# Interface mutations in a minibinder against an Ectothiorhodospira DUF2288 protein

The target is a DUF2288 domain-containing protein from Ectothiorhodospira: MQQDPAALRAHLQGEMGVITWPELQTHFARGALLAVTDSLDLLDVAMALVRDDRDTVEDWLRSGTLRQPGIEHARDWETRRPRFQAVVVAPWVLVKESAH

The starting design is a 94-residue minibinder: SNKIDDEIYQYGGRAYIAYLLKAKYGKGSLEEAKKALDEILDQLDPNLPAVVFFRALIKSPEAAKEFLKEFLKGMSEEEIEEEVEEGLRILEER

Computed backbone of the complex, before any changes:
């Protein structure tokens, strides 16, 4: 996809939403949920996925800063009920816990 | 070519497990498929939801349903039934 990066980022930012764990549970169960750690910017990850930036995404997966959440994440989220920022880059639902 | 989706799936998604089972054990009895599935799951992170689900499904559809009810409390009964049925298709239709 060859778009002006600033325009793509603005589009993805407009697609971002706030979501809670109950809304994410089916995506988690089906393996469509990707968790972004505090060290990464959610929109940077979304941009990399849309632009098919394989080397960058592979580095994040290998380091664990981008990953599919496990049962321990789900258990923690069920207890804490945090809010998430989320954006969809099909087939993935990208989530990052909101600071508040 | 290596797609980003394929890279992500190799970290233990349901689709990847189904692919491996089909590729390794596309024919055979149900018991052979369950044994092959156990072997595949042994190589993956035991905390991933797909791994836990399939371990339970090997035991019984009821065990898989109990996992979904206990851990994913936001799922409706219909969603739970659909997930178990899909898992059975993967196991039985390789």
């Amino acid at each position: 996809m060859q778009q002006d990066p600033a325009a793509l980022r603005a589009h993805l930012q407009g697609e971002m939403g706030v979501i809670t764990w109950p809304e994410l549970q089916t995506h988690f169960a089906r393996g469509a949920l990707l968790a972004v750690t505090d060290s990464l910017d959610l929109l940077d990850v979304a941009m990399a996925l849309v632009r098919d930036d394989r080397d960058t995404v592979e580095d994040w997966l290998r380091s664990g800063t981008l990953r599919q959440p496990g049962i321990e994440h789900a258990r923690d989220w069920e207890t804490r009920r945090p809010r998430f920022q989320a954006v969809v880059v099909a087939p993935w639902v990208l989530v990052k816990e909101s600071a508040h | 070519s290596n797609k980003i989706d394929d890279e992500i799936y190799q970290y233990g998604g349901r689709a990847y497990i189904a692919y491996l089972l089909k590729a390794k054990y596309g024919k055979g009895s149900l018991e052979e498929a369950k044994k092959a599935l156990d072997e595949i799951l042994d190589q993956l992170d035991p905390n991933l939801p797909a791994v836990v689900f399939f371990r339970a499904l090997i035991k019984s559809p009821e065990a898989a349903k109990e996992f979904l009810k206990e851990f994913l409390k936001g799922m409706s009964e219909e969603e739970i039934e659909e997930e178990v049925e899909e898992g059975l298709r993967i196991l039985e239709e390789r």

The site on the target is largely helical, running along Trp21 to Arg30, Ala48 to Arg62, and Gln68 to Glu78, with Trp92 contributed by a strand. All structures and outcomes described here are computed from models of the interface rather than measured.

## 1. D45L/E79D

D45L/E79D is predicted to destabilize the complex severely and is dropped. Binder Asp45, in a loop, only grazes target Arg67, and binder Glu79, in helix 6, has no consistent partner. The variant cannot be placed reliably on the target, so contacts neither explain the loss nor assign it to one mutation.

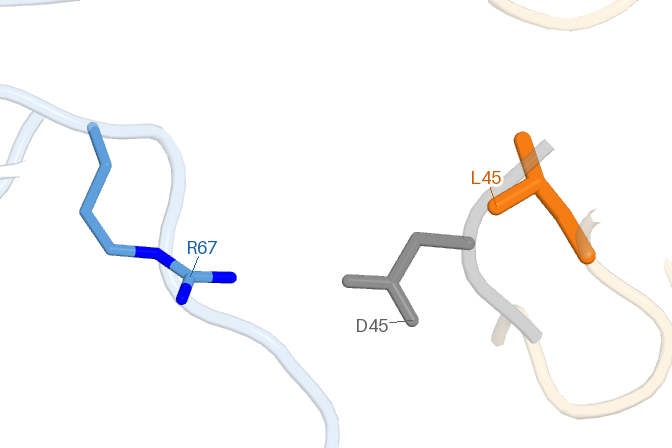
D45L overlaid on the earlier pose near target Arg67, with the old side chain gray, the new one orange and target residues blue. The close-ups each come from a single predicted structure, whose polar contacts are dashed; the description keeps to bonds found in a majority of the models.

## 2. G74A

Predicted affinity is higher with G74A, which is carried forward. This loop position retains its backbone hydrogen bond to target Gln25 and now packs against target Pro22, a small nonpolar contact that plausibly explains the gain. Nearby, binder Leu72 reaches target Trp21.

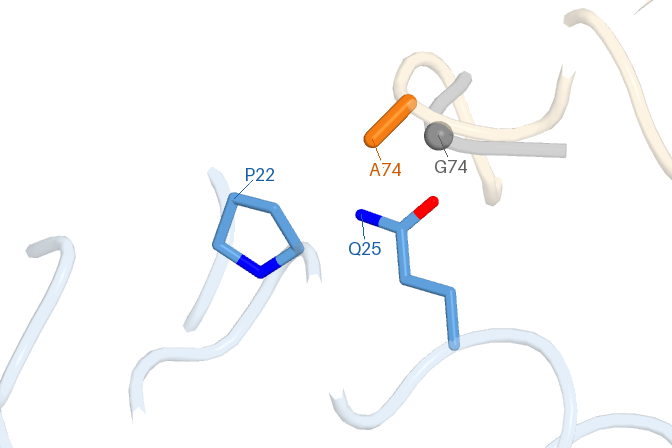
G74A beside target Pro22 and Gln25.

## 3. I8L/K73P

I8L/K73P is predicted to stabilize the complex, and both mutations are kept. In binder helix 1, leucine meets target Leu34, Leu61 and Trp92, as isoleucine does. Binder position 73 trades a backbone hydrogen bond to target Gln25 for packing against target Glu78. Proline may stiffen the loop, but neither mutation can be credited separately.

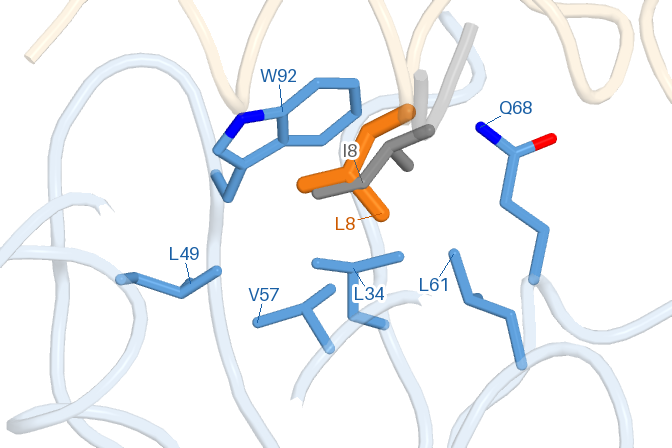
I8L among target residues including Leu34, Leu61 and Trp92.

## 4. K3I

K3I leaves predicted affinity about the same and is not retained. Isoleucine rests against target Asp52 and Arg54, which the loop lysine only brushes. Binder Asp5 and Tyr9 lose their contacts with target Trp92, perhaps cancelling any benefit.

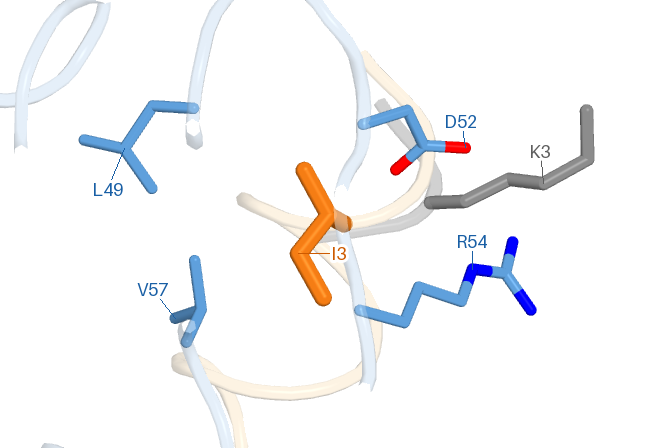
K3I near target Leu49, Asp52, Arg54 and Val57.

## 5. P73R/A74S

The pair P73R/A74S is predicted to be harmful. Arginine preserves the packing against target Glu78, while serine keeps alanine's contacts and adds a hydrogen bond to target Arg81. Further along the binder, however, Met75 loses target Thr26 and Ala29, suggesting a less favorable loop conformation.

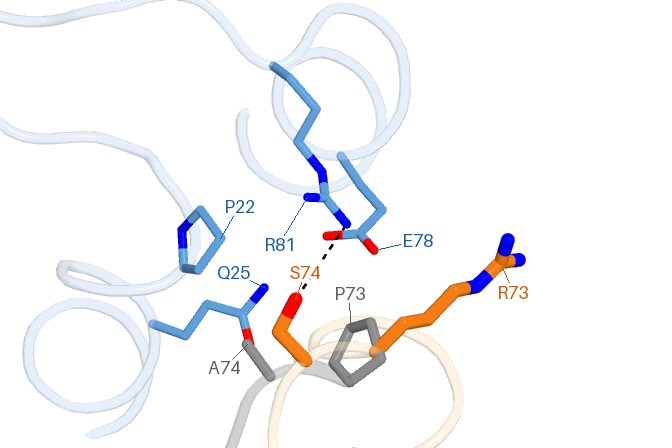
P73R/A74S with target Pro22, Gln25, Glu78 and Arg81.

## 6. A74S

Alone, A74S is predicted to be harmless but no improvement, so alanine stays. Either residue packs against target Pro22 and bonds through its backbone to target Gln25. The loss in trial 5 therefore probably comes from replacing binder Pro73, alone or in combination with the serine.

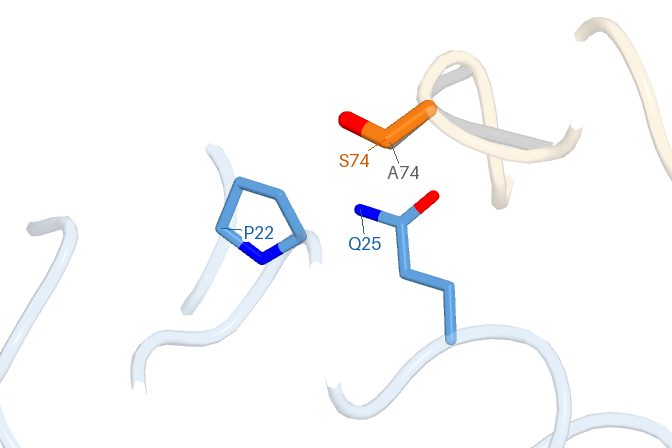
A74S beside target Pro22 and Gln25.

## 7. A50Q

A50Q is predicted to be helpful and joins the best design so far. The helix 4 alanine has no persistent target contact, whereas glutamine lightly approaches target Ala29, Arg30, Gly31 and Gln68. Binder Arg14 gains a backbone hydrogen bond with target Arg30, but this also appears in trials 4 and 5 without a net benefit, leaving the cause uncertain.

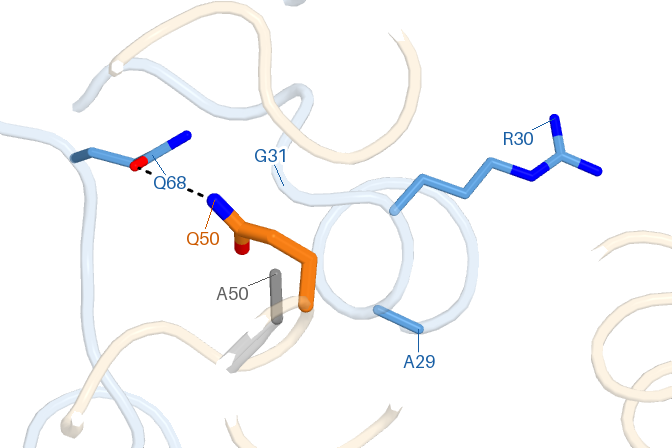
A50Q near target Ala29, Arg30, Gly31 and Gln68.

## 8. L48I

Predicted affinity is lower with L48I. The loop leucine lies against target Gln68, which isoleucine hardly reaches, and binder Arg14 loses its backbone bond with target Arg30. Branching closer to the backbone seems to fit less well, although size and hydrophobicity are similar.

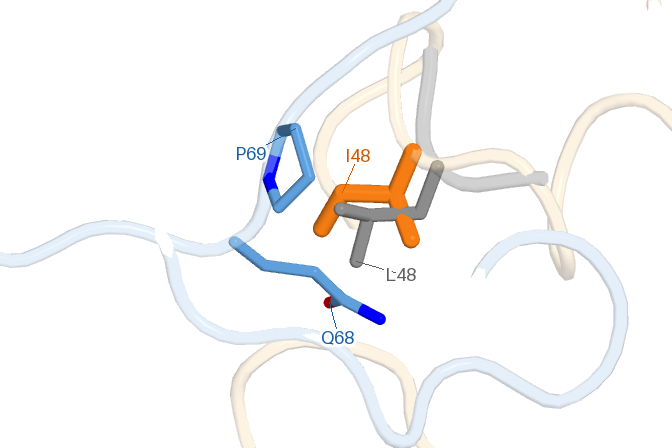
L48I beside target Gln68 and Pro69.

## 9. L48S

L48S is predicted to destabilize the complex. Serine gives up the packing against target Gln68, and binder Arg14 again loses its backbone bond. Both substitutions suggest that leucine's reach matters: even a polar partner such as glutamine offers methylene groups for nonpolar packing.

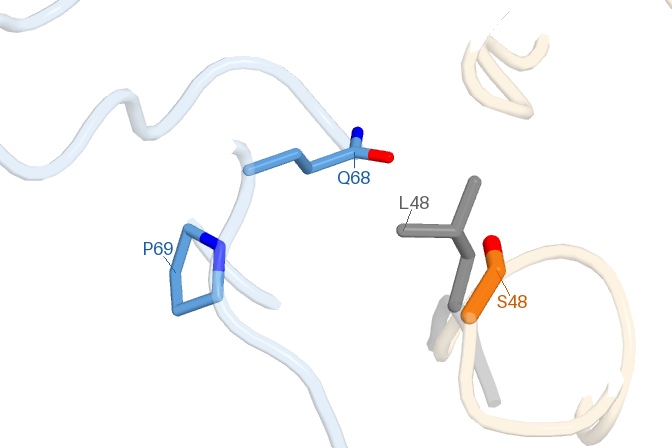
L48S beside target Gln68 and Pro69.

## 10. G13K

G13K lowers predicted affinity. The helix 2 glycine sits at the edge of contact with target Arg30, Gly31 and Gln68, while lysine extends to target Trp92. The new contact may not repay the cost of fitting a long, charged side chain where the chains approach each other.

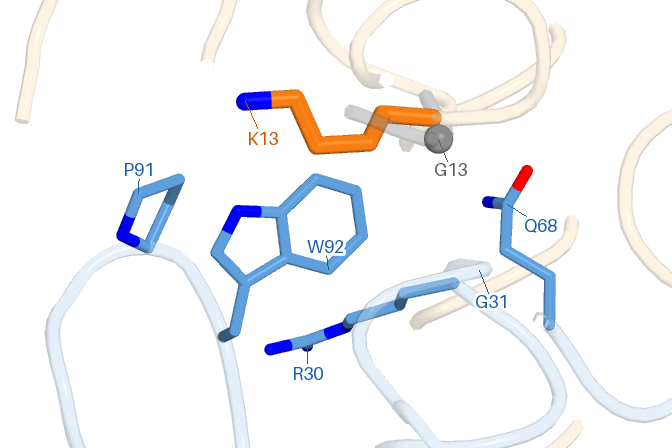
G13K with target Arg30, Gly31, Gln68, Pro91 and Trp92.

## 11. P49M

P49M is predicted to be harmful. At the start of binder helix 4, methionine keeps proline's contact with target Phe28 and adds target Ala29, but binder Arg14 parts from target Arg30. A compact, rigid ring may position this region better than a flexible chain.

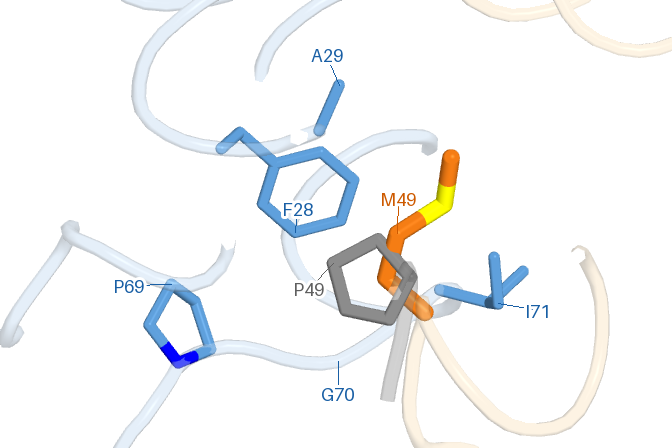
P49M among target residues including Phe28, Ala29 and Ile71.

## 12. L72F

The complex is predicted to be less stable with L72F. The loop leucine packs against target Trp21, Gln25, Phe28 and Ala29, and phenylalanine loses the tryptophan contact. Binder Phe67 and Pro73 also lose target Ile71 and Glu78, respectively, suggesting that the larger ring disturbs the surrounding fit.

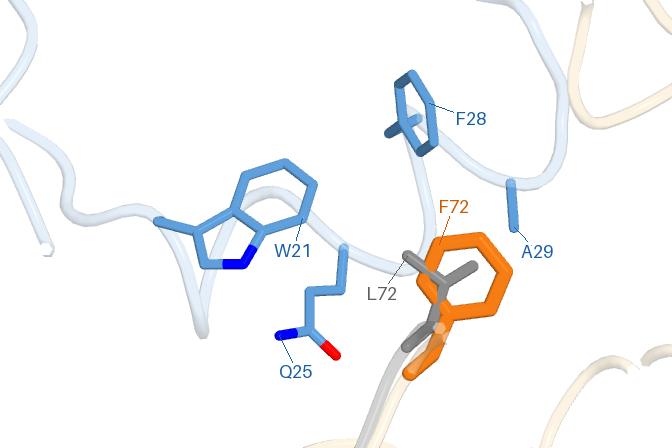
L72F with target Trp21, Gln25, Phe28 and Ala29.

## 13. G13Y

With G13Y, predicted affinity is lower. Tyrosine turns a glancing contact with target Gln68 into packing, but binder Tyr11 loses target Leu61 and binder Arg14 its backbone bond with target Arg30. New polar contacts near the binder's N-terminus apparently do not compensate. As with lysine, bulk may obstruct a close backbone approach.

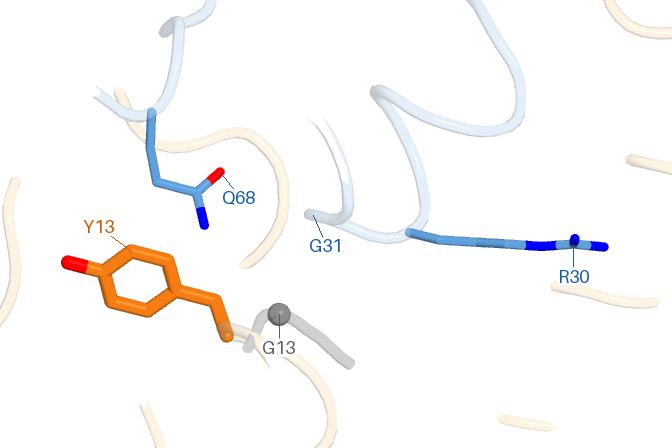
G13Y near target Arg30, Gly31 and Gln68.

## 14. E83Y

E83Y is predicted to destabilize the complex. The helix 6 glutamate packs against target Arg30 and forms a salt bridge with it. Tyrosine keeps the packing and hydrogen-bonds to the backbone of target Ala29, but cannot pair charges. The missing salt bridge is a likely cause, though binder Arg14 and Leu48 also lose contacts.

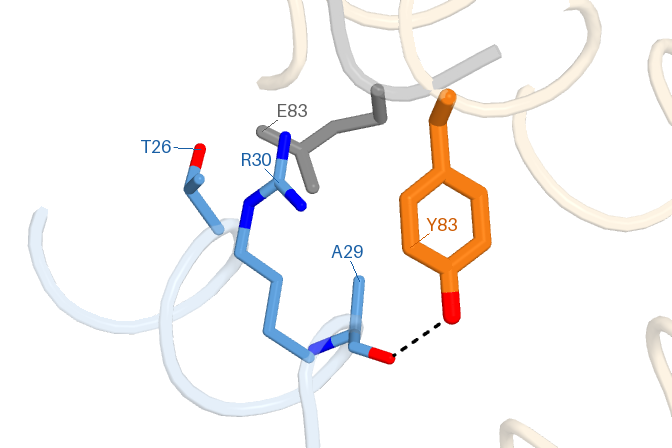
E83Y with target Thr26, Ala29 and Arg30.

## 15. L72Q

Predicted affinity is far lower with L72Q. Of leucine's partners, glutamine retains only target Ala29. The binder shifts, and its Phe67, Pro73 and Ala74 lose packing contacts. A polar amide seems a poor substitute for a hydrocarbon beside the aromatic rings of target Trp21 and Phe28.

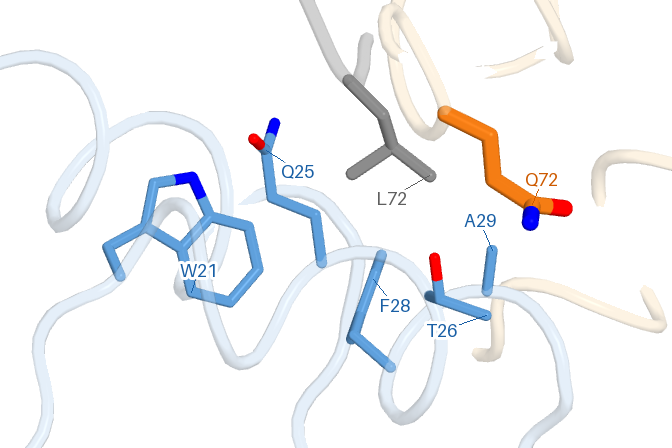
L72Q with target Trp21, Gln25, Thr26, Phe28 and Ala29.

## 16. L72H

L72H is predicted to be very harmful. Histidine keeps target Ala29 and hydrogen-bonds to target Thr26, but gives up target Trp21, Gln25 and Phe28. Both polar replacements fare worse than phenylalanine, implying that this patch favors hydrophobicity as well as leucine's particular shape.

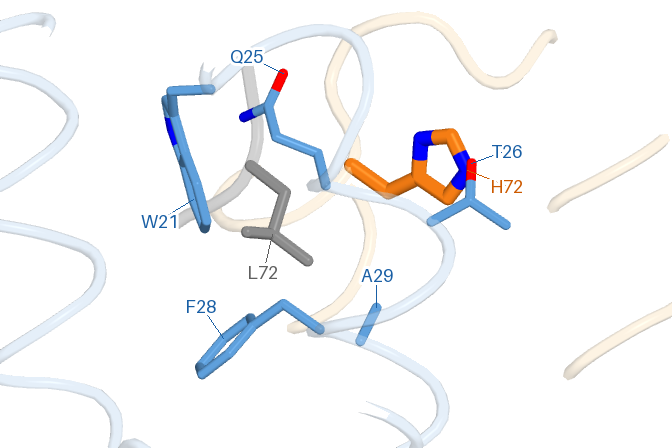
L72H with target Trp21, Gln25, Thr26, Phe28 and Ala29.

## 17. E7R

E7R is predicted to stabilize the complex and is carried forward. The helix 1 glutamate lies near the equally negative target Glu58, whereas arginine has no lasting target contact, so relief of repulsion is a plausible cause. Neighboring changes may contribute: binder Asp6 gains a salt bridge with target Arg54, and binder Ile4 replaces binder Tyr11 against target Leu61.

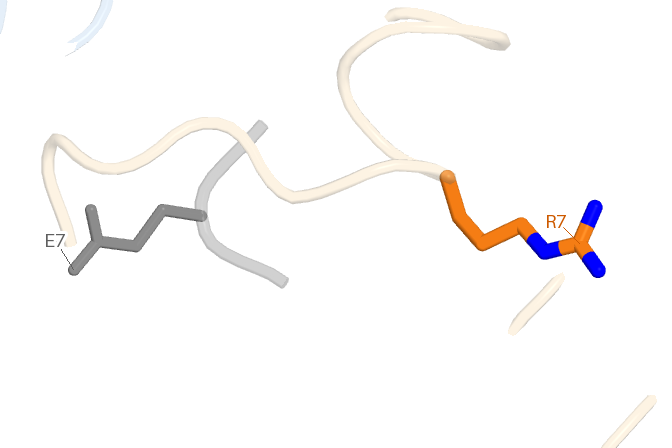
E7R with the old binder overlaid on the new pose and no target residue near enough to draw.

## 18. N47Q

N47Q gives lower predicted affinity and is not kept. Both residues make a backbone-to-backbone hydrogen bond with target Ile71, and the longer glutamine also packs against it. These contacts do not account for the loss.

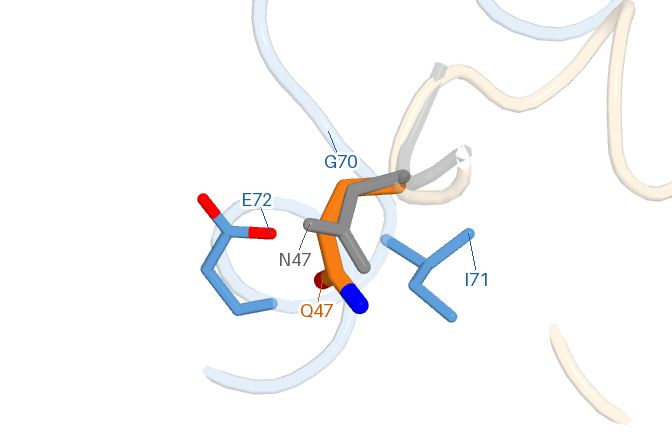
N47Q beside target Gly70, Ile71 and Glu72.

## The final design and the target's preferences

The best design overall, from trial 17, carries E7R/I8L/A50Q/K73P/G74A and has far higher predicted affinity than the start: SNKIDDRLYQYGGRAYIAYLLKAKYGKGSLEEAKKALDEILDQLDPNLPQVVFFRALIKSPEAAKEFLKEFLPAMSEEEIEEEVEEGLRILEER

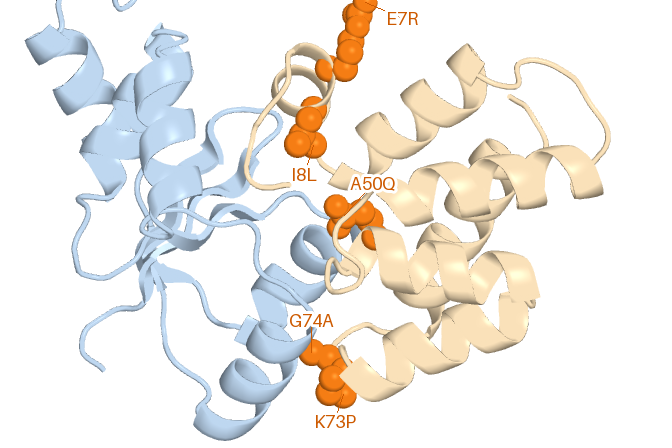
The final complex, with the target pale blue, the binder pale orange and side chains that differ from the start as orange spheres.

The predictions favor closely fitted nonpolar side chains along the target helix bearing Trp21 and Phe28. Binder position 72 prefers leucine, position 49 proline, and position 74 a small side chain, alanine or serine, against target Pro22. Proline is probably useful at binder position 73. Elsewhere the models favor binder Leu48 against target Gln68, Glu83 paired with target Arg30, and Gly13, whose backbone bonds to target Gly31 in the final complex. Binder Asn47 and Gln50 are preferred for less clear reasons.

Binder Phe67 and Phe71 cover target Ile71, and binder Leu8 meets target Trp92, although no trial isolates their contributions. The predictions argue against an acidic residue at binder position 7 near target Glu58, bulk at position 13, and especially polar side chains at position 72. An added contact often fails to help when it comes at the expense of the surrounding fit.